# Reading an antibody interface on a cyanobacterial Fur-family regulator

An arginine on a target helix gives this site its character: a long, positively charged side chain close to several small alanines. Elsewhere the same surface carries acidic aspartates, so a binder meets both signs of charge and greasy ground between them. The target is a Fur family transcriptional regulator from Cyanobacteriota, and the binder is an antibody Fv made of a VH and a VL chain.

The structures and the outcomes here are both computed; they reflect how good each interface is predicted to be, and no experiment backs them.

Target sequence: MTDTLPAPSTRQRALLAALRDCGDEMSGQQLHRSLAGGPSAMGLATVYRNLRQLQQKGMVRCRHLPTGEALYAPVEQDRHHLTCVDCGETRPLDHCPIHGLSVPQDTQKDFELLFHTLEFFGLCQRCRDRQQLPS

Starting design: VH: QVQLQQSDAELVKPGASVKISCKASGYDTTLFLTHWVKQKPEQGLEWIGYIRISRGRTKYNEKFKGKATLTADKSSSTAYMQLNSLTSEDSAVYFCKMMQKFYWGQGTTLTVSS VL: DIVMTQSQKFMSTSLGNRVSVTCKASQNIFFGIAWFQQKPGQSPKTLIYSLDLPFSGVPDRFTGSGSGTDFTLTINNVQSEDLAEYFCQQAKSKPLTFGGGTKLEIK

The predicted pose of the binder on its target:
Amino acid sequence: MTDTLPAPSTRQRALLAALRDCGDEMSGQQLHRSLAGGPSAMGLATVYRNLRQLQQKGMVRCRHLPTGEALYAPVEQDRHHLTCVDCGETRPLDHCPIHGLSVPQDTQKDFELLFHTLEFFGLCQRCRDRQQLPS
Amino acid sequence: QVQLQQSDAELVKPGASVKISCKASGYDTTLFLTHWVKQKPEQGLEWIGYIRISRGRTKYNEKFKGKATLTADKSSSTAYMQLNSLTSEDSAVYFCKMMQKFYWGQGTTLTVSS
Amino acid sequence: DIVMTQSQKFMSTSLGNRVSVTCKASQNIFFGIAWFQQKPGQSPKTLIYSLDLPFSGVPDRFTGSGSGTDFTLTINNVQSEDLAEYFCQQAKSKPLTFGGGTKLEIK
């Protein structure tokens, strides 16, 4: 987080706290349930609206699994993944496997870089085994 | 009503292993992470790690890698923590915690004594 | 690792008073702090998270404040049931780390 970004609202801090405490990716529905019944409870539509605002502030990022599910995480967490294209099984990488990664100067120009992500796609053993069976 | 029920206190000898359980009732564990915390009387609280029962994903505090192993049984909504090669430094109360900051188990006291 | 320091191990007060439990982080944790209450023989209970957000069922007399590296849990109108140990915890980064605790005694 930088000092130049707007401070998050009370609702946005509640969502970010849920994400940070778990240290794992969460869907909007999981976030909605994690706050239900408490003083920070909010409707599902409000969860998605605030997640979009957190994304615009560079505090939260979203990735979509091949199954279509959207998963959210704080920007500072696990930015590099290996994901099964069939079932969506995901394994985080400990480090970025690429050294010296940058955007070419001709392309970046006046963009302010916030972060990068990296995702490898493959097939997990369970899905490889299932694909060998008659469908 | 949500409850986290931990296994009973353990008295064990140095060098042994122990497996502590944490059973959730009253909700679906596929939505939540289970964290484990160690408490020694005069040293406060230490975060051990977490497990996501539905996906089996774990994350460990580096201090506890090799000491603690986190597993889960999805069908019984139960998380487990195995502690290996026990020494007197492992004597503590161990808590499980689910659903962010909402619920703590009652604690499991482990005493390692010769 | 982020070190959380509670410099006062013990505090004593009288019913009805205001007390402040302090906590320092070894680096900026922004709003990523939580406070727990633990009564003797019991498991911890969450009071405050994300700086100043109350946990469900927590009395209004408990408030959180601070910024950057310096944080305070304030207990107004102290009641007899507030006899407990109070811990801070940072939730900014892994590993999650706790303060050493502050024991509150009530005269």
């Amino acid at each position: 987080m930088t000092d130049t970004l707007p401070a998050p609202s009370t609702r946005q801090r509640a969502l970010l706290a849920a994400l940070r405490d778990c240290g794992d990716e969460m869907s909007g529905q999981q976030l909605h349930r994690s706050l239900a019944g408490g003083p920070s409870a909010m409707g599902l539509a409000t969860v998605y609206r605030n997640l979009r605002q957190l994304q615009q502030k560079g505090m939260v990022r979203c990735r979509h699994l091949p199954t279509g599910e959207a998963l959210y995480a704080p920007v500072e967490q696990d930015r590099h993944h290996l994901t099964c294209v069939d079932c969506g099984e995901t394994r985080p990488l400990d480090h970025c496997p690429i050294h010296g990664l940058s955007v070419p100067q001709d392309t970046q120009k006046d963009f302010e870089l916030l972060f990068h992500t990296l995702e490898f796609f493959g097939l997990c053993q369970r899905c490889r085994d299932r694909q060998q069976l008659p469908s | 009503q949500v409850q986290l029920q931990q296994s009973d206190a353990e008295l064990v000898k140095p060098g042994a292993s122990v497996k502590i359980s944490c059973k959730a009732s009253g909700y679906d564990t596929t939505l939540f992470l289970t964290h484990w915390v160690k408490q020694k009387p005069e040293q406060g609280l230490e975060w051990i790690g977490y497990i996501r029962i539905s996906r089996g994903r774990t994350k460990y505090n580096e201090k506890f890698k090799g000491k603690a192993t986190l597993t889960a049984d999805k069908s019984s909504s139960t998380a487990y923590m195995q502690l290996n090669s026990l020494t007197s430094e492992d004597s503590a109360v161990y808590f499980c915690k689910m659903m962010q900051k909402f619920y703590w188990g009652q604690g499991t006291t482990l005493t390692v004594s010769s | 690792d982020i070190v959380m320091t509670q410099s006062q191990k013990f505090m004593s007060t009288s019913l009805g008073n205001r007390v402040s439990v302090t906590c320092k982080a070894s680096q900026n944790i922004f709003f990523g702090i939580a406070w727990f209450q633990q009564k003797p023989g019991q498991s911890p209970k969450t009071l405050i998270y994300s700086l100043d957000l109350p946990f469900s069922g927590v009395p209004d007399r408990f408030t959180g404040s601070g910024s950057g590296t310096d944080f305070t849990l304030t207990i107004n109108n102290v009641q007899s049931e507030d006899l407990a140990e109070y811990f801070c915890q940072q939730a900014k980064s892994k590993p999650l780390t706790f303060g050493g605790g502050t024991k509150l005694e009530i005269k």

Numbering runs sequentially along each chain shown. The arginine is target Arg13, and in the starting design VL Asp52 forms a salt bridge with it. On the other side, VH Arg52, Arg55 and Arg57 pair with target Asp24, and Arg57 also reaches Asp78. Each variant below is built on the parent, meaning the best design so far.

## 1. VH Arg55His with VL Phe30Met/Phe55Tyr/Leu96Tyr

Problem: How would VH Arg55His (CDR-H2), together with VL Phe30Met (CDR-L1), Phe55Tyr (CDR-L2) and Leu96Tyr (CDR-L3), change the interaction with the target?

Solution: They likely wouldn't change it, so the parent stays as it is. VH Arg55 pairs with target Asp24, and His55 makes no steady contact. VL Phe30 gives up its packing on Met1 for a light touch on Met59. Tyr55 loses a slight contact with Pro39, while Tyr96 only grazes Arg20, Gly23 and Gln77. Perhaps the parent's other arginines near Asp24 cover for the lost charge.

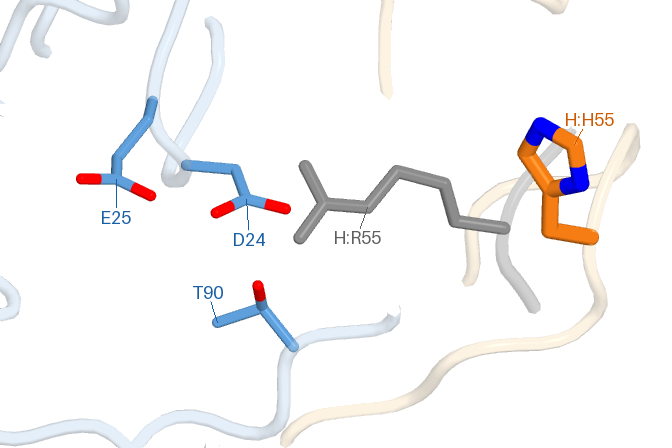
Gray is the old side chain, orange the new one and blue the target: VH Arg55His near Asp24, Glu25 and Thr90. In every panel, a dashed line is a polar contact in that particular model; only those that persist from model to model count as bonds in the text.

## 2. VH Arg57Thr/Gln100Glu/Phe102Ser

Problem: If VH Arg57Thr (CDR-H2) and Gln100Glu/Phe102Ser (CDR-H3) were the only differences from the parent, would predicted binding remain the same?

Solution: Yes, it would remain about the same, and the parent is kept. Arg57 loses its salt bridges with target Asp24 and Asp78, as Thr57 makes no steady contact. Gln100 packs on Ala18, whereas the backbone of Glu100 hydrogen-bonds to Asp21. Residue 102 touches nothing steadily in either form. The pose also shifts: VH Phe32 now packs on Asp21 and the Leu33 backbone bonds to the Asp21 backbone, but VL Tyr49 loses its hydrogen bond to Ser40. The new contacts may offset the lost charge pairs.

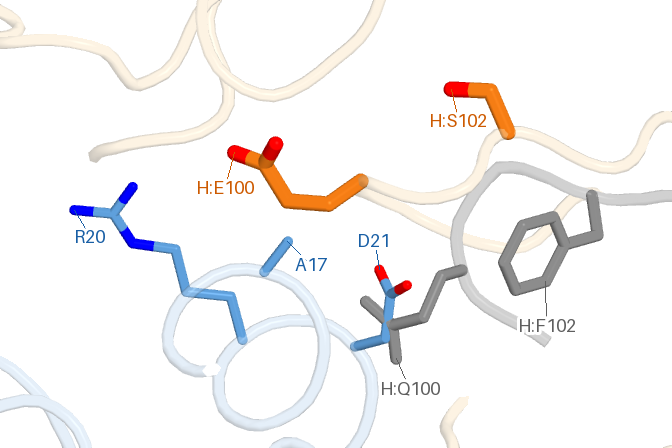
VH Gln100Glu/Phe102Ser near target Ala17, Arg20 and Asp21, with the old binder laid onto the new pose.

## 3. VL Phe31Trp

Problem: Does VL Phe31Trp, a lone substitution in CDR-L1, improve binding, or is it a liability?

Solution: It is predicted to improve binding, and it becomes part of the parent. Phe31 packs on target Pro8, Arg13 and Leu16. Trp31 keeps all three and adds Met59, while VH Met99 gains packing on Asp21. A likely reason is size: the larger aromatic ring covers more of the surface.

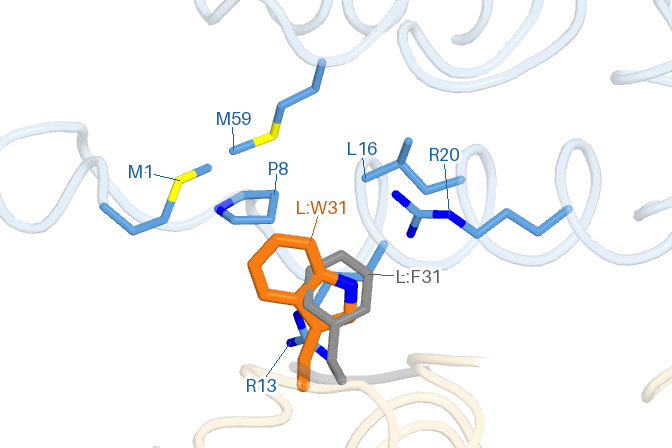
VL Phe31Trp among target Met1, Pro8, Arg13, Leu16, Arg20 and Met59.

## 4. VH Arg57Tyr with VL Trp31Phe/Tyr49Gln

Problem: Are VH Arg57Tyr (CDR-H2), VL Trp31Phe (CDR-L1) and VL Tyr49Gln (framework) likely to hurt the interaction with the target?

Solution: Yes, together they likely hurt it, and the parent stays. VL Phe31 keeps Pro8 and Arg13 but loses Leu16 and Met59. VL Tyr49 packs on Ala17 and hydrogen-bonds to Ser40; Gln49 only brushes Ala17. VH Arg57 trades its salt bridge with Asp78 for packing on Asp24 and Pro92 and a hydrogen bond to the Thr90 backbone. VH also gains contacts with Gln30, Asp21 and Ala17. Those gains apparently don't make up for the losses, though the variant can't say which substitution costs most.

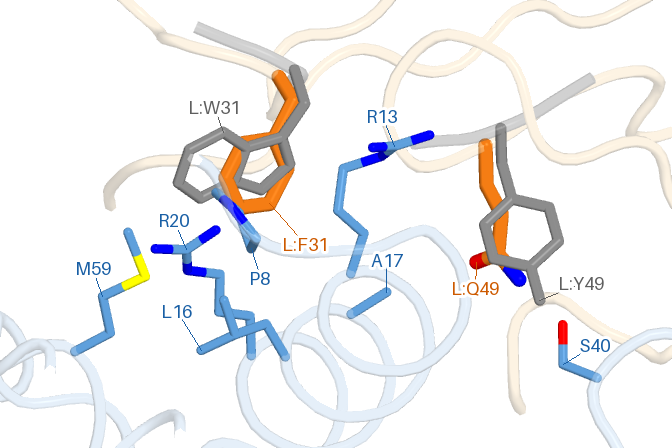
VL Trp31Phe/Tyr49Gln near target Pro8, Arg13, Leu16, Ala17, Arg20, Ser40 and Met59.

## 5. VH Tyr27Arg/Leu33Tyr with VL Trp31Thr/Tyr49Leu

Problem: How would VH Tyr27Arg/Leu33Tyr (both CDR-H1), combined with VL Trp31Thr (CDR-L1) and Tyr49Leu (framework), change the interaction with the target?

Solution: They would weaken it greatly, by prediction, and the parent is unchanged. The variant's placement is too uncertain for its new contacts to be read. What is at stake is clearer: VH Leu33 packs on target Asp21, Cys22 and Gly23 and bonds backbone to backbone with Asp21, VL Trp31 packs around Arg13, and VL Tyr49 holds Ala17 and Ser40. VH Tyr27 contributes only a faint contact with Arg33. Losing the aromatic ring at VL 31 may contribute, but four changes came together.

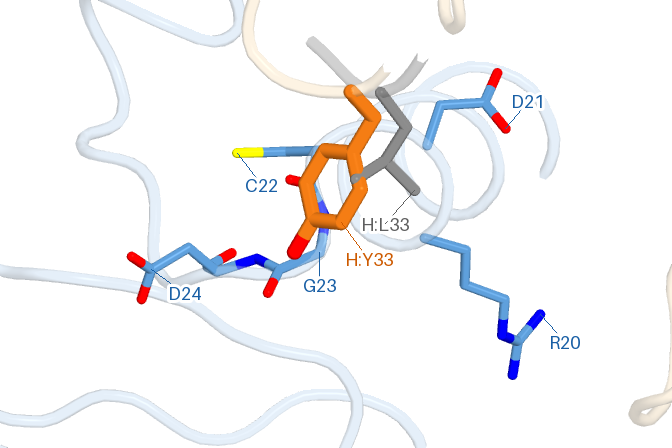
VH Leu33Tyr near target Arg20, Asp21, Cys22, Gly23 and Asp24, with the variant laid onto the earlier design's pose.

## 6. VH Leu31Ser with VL Tyr49Thr/Pro54Phe/Ser56Tyr

Problem: If VH Leu31Ser (CDR-H1), VL Tyr49Thr (framework) and VL Pro54Phe/Ser56Tyr (CDR-L2) were the only differences from the parent, would predicted binding remain the same?

Solution: No, it would decrease, and the parent is retained. VH Leu31 packs on target Cys22, but Ser31 makes no steady contact. VL Thr49 likewise loses both Ala17 and Ser40. Phe54 touches Pro39 more lightly than Pro54 does. Tyr56 is the one gain, packing on Gly38 and Pro39 and hydrogen-bonding to the Gly38 backbone. Small polar side chains probably fill less of the surface than Leu31 and Tyr49, though the shares can't be separated.

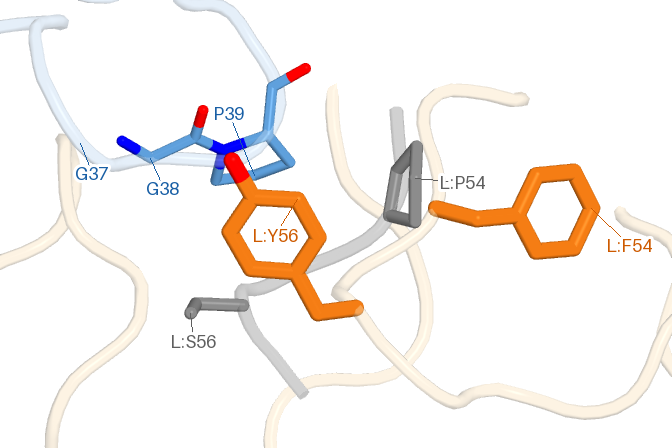
VL Pro54Phe/Ser56Tyr beside target Gly37, Gly38 and Pro39.

## 7. VL Ser50Ala

Problem: Does VL Ser50Ala, on its own in CDR-L2, improve binding, or is it a liability?

Solution: Neither; it is predicted to be neutral, and the parent keeps Ser50. The backbone at position 50 hydrogen-bonds to target Arg13 with either residue. VH Gln100 also gains packing on Ala18. The simplest inference is that the contact here belongs to the backbone, so removing the serine hydroxyl costs little.

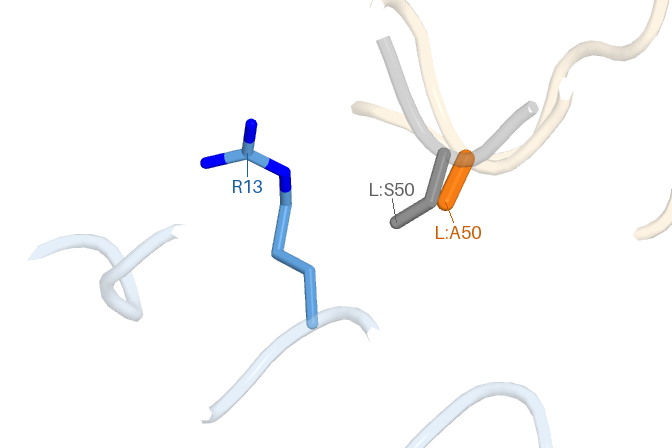
VL Ser50Ala next to target Arg13.

## 8. VH Tyr27Asp/Met99Arg with VL Leu53Thr/Pro54Val

Problem: Are VH Tyr27Asp (CDR-H1), VH Met99Arg (CDR-H3) and VL Leu53Thr/Pro54Val (CDR-L2) likely to hurt the interaction with the target?

Solution: Yes, the set likely hurts it, and none of it is carried forward. VH Arg99 still packs on target Asp21 and adds a hydrogen bond to the Ser34 backbone. On VL, Leu53 packs on Thr10 and Ala14, while Thr53 only skims Thr10, Pro39 and Ser40. Val54 weakens the contact with Pro39, Trp31 loses Met59, and VH Asp27 drops the faint touch on Arg33. The smaller, more polar Thr53 may suit the ground near Ala14 poorly, but the blame is shared.

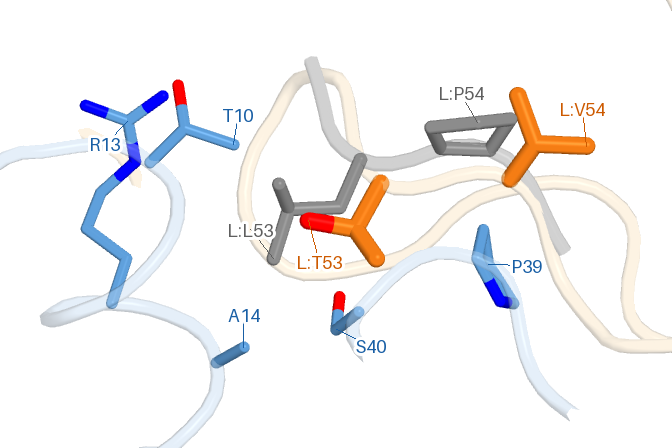
VL Leu53Thr/Pro54Val near target Thr10, Arg13, Ala14, Pro39 and Ser40.

## 9. VL Asp52Phe

Problem: How would VL Asp52Phe, a single substitution in CDR-L2, change the interaction with the target?

Solution: It would weaken it severely, by prediction, so the parent keeps Asp52. Asp52 forms the salt bridge with target Arg13. The variant has no reliable placement, so what Phe52 does instead is unknown. Since nothing else changes, the loss traces to this position, and the likely reason is charge: phenylalanine cannot pair with an arginine as an aspartate does.

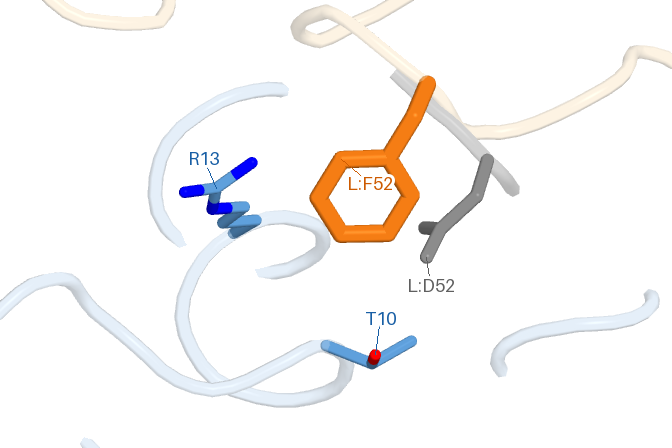
VL Asp52Phe facing target Thr10 and Arg13.

## 10. VH Arg52Gln/Met99Arg with VL Trp31Tyr/Leu53Ile

Problem: If VH Arg52Gln (CDR-H2), VH Met99Arg (CDR-H3), VL Trp31Tyr (CDR-L1) and VL Leu53Ile (CDR-L2) were the only differences from the parent, would predicted binding remain the same?

Solution: No, it would increase, and all four enter the parent. VH Gln52 gives up a salt bridge with target Asp24 but packs on Gly23 and hydrogen-bonds to its backbone. Arg99 packs on Asp21, as Met99 does. VL Tyr31 keeps Pro8 and Arg13 while losing Leu16 and Met59, and Ile53 holds Thr10 and Ala14 and adds Arg13. Elsewhere, VH Phe32 packs on Asp21 and Arg55 hydrogen-bonds to the Thr90 backbone. The contacts don't show which substitution matters most.

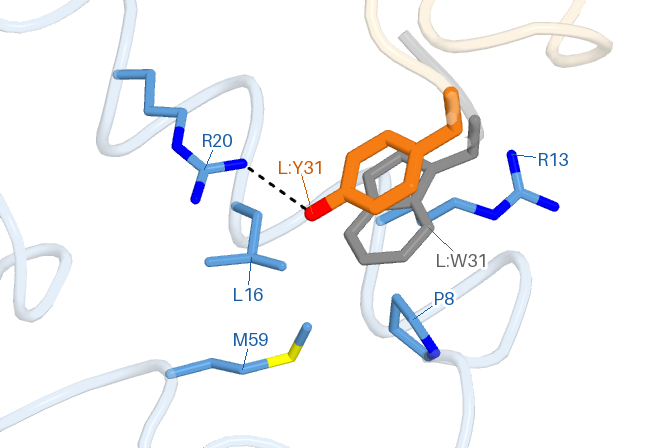
VL Trp31Tyr among target Pro8, Arg13, Leu16, Arg20 and Met59.

## 11. VH Leu31Ile/Phe32Met/Gln52Pro/Arg99Lys

Problem: Do VH Leu31Ile/Phe32Met (CDR-H1), Gln52Pro (CDR-H2) and Arg99Lys (CDR-H3) improve binding, or are they a liability?

Solution: Together they are a serious liability, by prediction, and the parent stands. In the parent, Leu31 packs on target Cys22, Phe32 on Asp21, Cys22 and Met26, and Arg99 on Asp21, while Gln52 bonds to the Gly23 backbone. The variant's placement is too unsure to show what replaces them. Proline's side chain cannot form the hydrogen bond that Gln52 makes, which may be part of the loss.

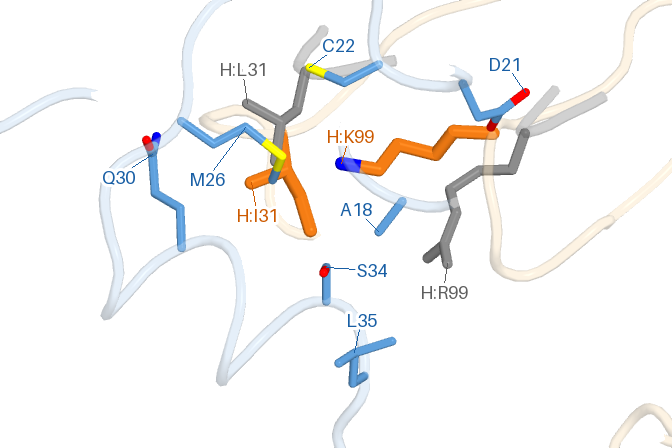
VH Leu31Ile/Arg99Lys near target Ala18, Asp21, Cys22, Met26, Gln30, Ser34 and Leu35.

## 12. VH Leu33Ile/Ser54Lys/Lys101Trp

Problem: Are VH Leu33Ile (CDR-H1), Ser54Lys (CDR-H2) and Lys101Trp (CDR-H3) likely to hurt the interaction with the target?

Solution: No, they should actually help, and all three join the parent. Ile33 keeps Leu33's packing on target Asp21, Cys22 and Gly23 and its backbone bond to Asp21. Ser54 barely meets Asp24, whereas Lys54 forms a salt bridge with it. Trp101 touches Ala17 and Asp21 only lightly. Gln52 now bonds to the Cys22 backbone but no longer packs on Gly23, and Arg55 packs on Asp24 as Arg57 leaves Pro92. The new opposite-charge pair is a plausible contributor, though not an isolated one.

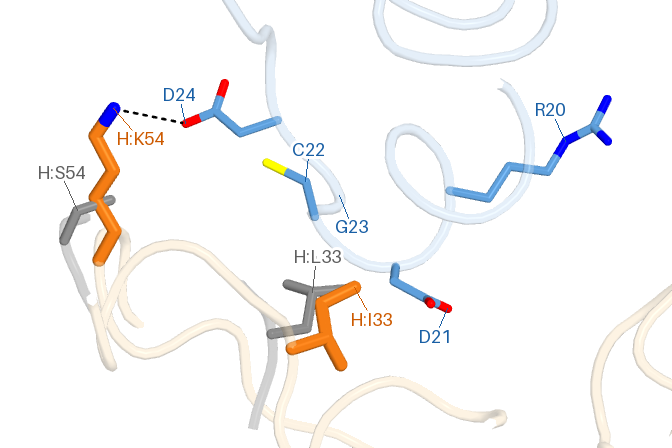
VH Leu33Ile/Ser54Lys near target Arg20, Asp21, Cys22, Gly23 and Asp24.

## 13. VH Gln100Ser

Problem: How would VH Gln100Ser, alone in CDR-H3, change the interaction with the target?

Solution: It likely wouldn't change it, and the parent keeps Gln100. The backbone hydrogen bond to target Asp21 survives, and Ser100 adds another bond to Asp21. Against that, Arg99 loses its salt bridge with Asp21 and Gln52 its bond to the Cys22 backbone. Gains and losses may roughly cancel.

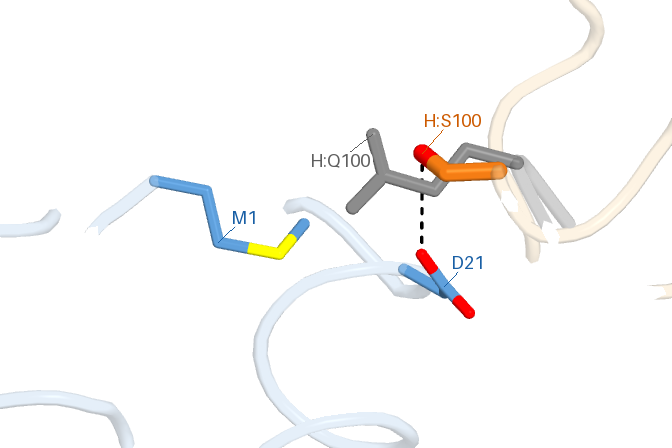
VH Gln100Ser near target Met1 and Asp21.

## 14. VH Ile33Lys/Arg57Glu with VL Leu96Tyr

Problem: If VH Ile33Lys (CDR-H1), VH Arg57Glu (CDR-H2) and VL Leu96Tyr (CDR-L3) were the only differences from the parent, would predicted binding remain the same?

Solution: No, it would decrease, and the parent is unchanged. Lys33 keeps the backbone bond to target Asp21 and adds a hydrogen bond to the Arg20 backbone, but loses its packing on Cys22. Arg57 forms a salt bridge with Asp78; Glu57 only brushes Gly23. VL residue 96 has no steady contact either way, and Pro54 gains packing on Pro39. Glutamate has the wrong charge to pair with Asp78, a likely but unisolated cost.

## 15. VH Phe32His/Arg57Ser/Trp101Thr with VL Pro54Tyr

Problem: Do VH Phe32His (CDR-H1), Arg57Ser (CDR-H2) and Trp101Thr (CDR-H3), with VL Pro54Tyr (CDR-L2), improve binding, or are they a liability?

Solution: They are predicted to be a severe liability, and the parent is kept. Phe32 packs on target Asp21, Cys22, Met26 and Ser34, but His32 just grazes Asp21 and Cys22. Ser57 loses the salt bridge with Asp78, Thr101 loses light contacts, and Arg55 drops its bond to the Thr90 backbone. VL Tyr54 touches Pro39 as faintly as Pro54 does. The more polar histidine may suit Cys22 and Met26 less well than phenylalanine, but the blame can't be assigned to it alone.

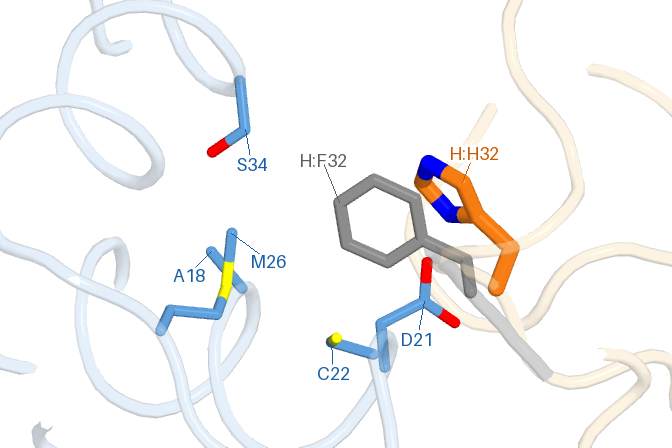
VH Phe32His near target Ala18, Asp21, Cys22, Met26 and Ser34.

## 16. VL Tyr49Ser

Problem: Is VL Tyr49Ser, a lone framework substitution, likely to hurt the interaction with the target?

Solution: Yes, it likely hurts it, and the parent keeps Tyr49. Tyr49 packs on target Ala17 and hydrogen-bonds to Ser40; Ser49 makes no steady contact. VH Arg99 swaps its salt bridge with Asp21 for packing on Ser34, and VL Ser50 loses a hydrogen bond to Arg13. Here the cost does belong to position 49, probably because serine is too small to replace the tyrosine.

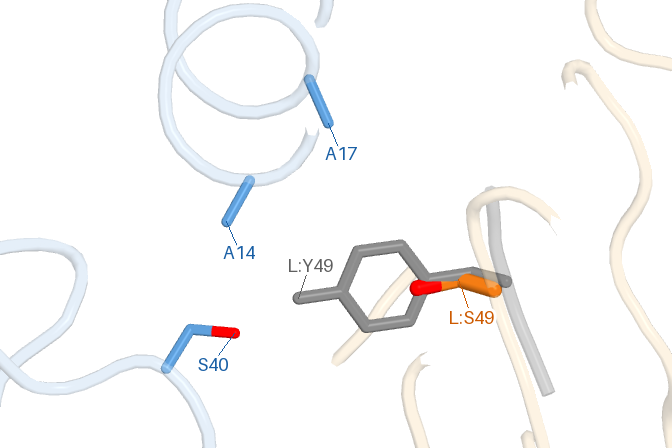
VL Tyr49Ser near target Ala14, Ala17 and Ser40.

## 17. VH Ile33Thr with VL Tyr49Ile/Ser50Gln

Problem: How would VH Ile33Thr (CDR-H1), VL Tyr49Ile (framework) and VL Ser50Gln (CDR-L2) change the interaction with the target?

Solution: They would weaken it greatly, by prediction, and the parent stays. Thr33 hydrogen-bonds to target Asp21 but packs only on Cys22. VL Ile49 merely touches Pro39, losing Ala17 and Ser40. Gln50 keeps the backbone bond to Arg13 and packs on Ala17. VH Phe32 loses Asp21 and Cys22, and new VH contacts with Gln30, Asp21 and Gly23 don't appear to compensate. Isoleucine cannot make Tyr49's hydrogen bond, which may explain part of the drop.

## The overall best

The best design is the parent set in trial 12, predicted to bind far better than the start, with moderate confidence in its interface. It carries VH Leu33Ile/Arg52Gln/Ser54Lys/Met99Arg/Lys101Trp and VL Phe31Tyr/Leu53Ile.

Final design: VH: QVQLQQSDAELVKPGASVKISCKASGYDTTLFITHWVKQKPEQGLEWIGYIQIKRGRTKYNEKFKGKATLTADKSSSTAYMQLNSLTSEDSAVYFCKMRQWFYWGQGTTLTVSS VL: DIVMTQSQKFMSTSLGNRVSVTCKASQNIFYGIAWFQQKPGQSPKTLIYSLDIPFSGVPDRFTGSGSGTDFTLTINNVQSEDLAEYFCQQAKSKPLTFGGGTKLEIK

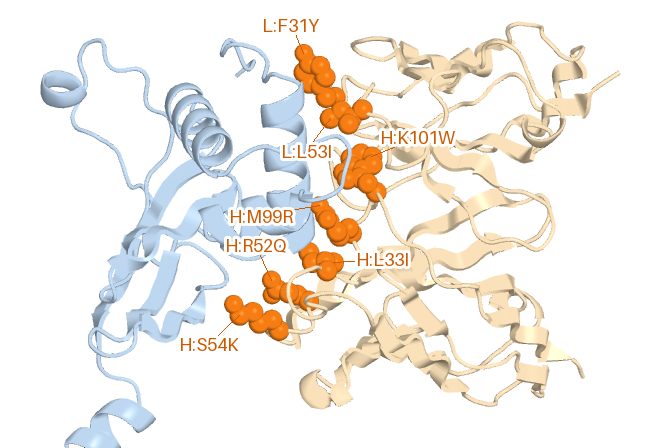
The whole final complex, target pale blue and binder pale orange, with side chains that differ from the start as orange spheres.

## What this target wants from a binder

The firmest lessons come from single substitutions on VL. The predictions favor an acidic residue at position 52 to pair with target Arg13, and a tyrosine at 49 to cover Ala17 and reach Ser40. Every replacement tried at 49 belongs to a weaker variant. Position 31 favors an aromatic: Trp beats Phe when tested alone, and Tyr is also accepted within a winning set. At 50 the backbone does much of the work, so alanine is tolerated. At 53, a greasy Leu or Ile looks safer than Thr, though that rests on combined changes.

On VH, the evidence is mostly from combinations. It favors greasy side chains at 31 and 33 and phenylalanine at 32, against the stretch from Asp21 to Met26. Positive charge at 54, 55 and 57 suits Asp24 and Asp78, but single losses there may be tolerated: variants without Arg55 or Arg57 have held level. Gln52 works through hydrogen bonds to the target backbone, and Arg99 can pair with Asp21. Position 100 is forgiving, as its backbone makes the lasting contact.

What to avoid, by these predictions, is removing the acid at VL 52, shrinking VL Tyr49, or giving up the aromatic at VL 31. More tentatively, avoid polar replacements at VH 31 to 33 and negative charge at VH 57 facing Asp78.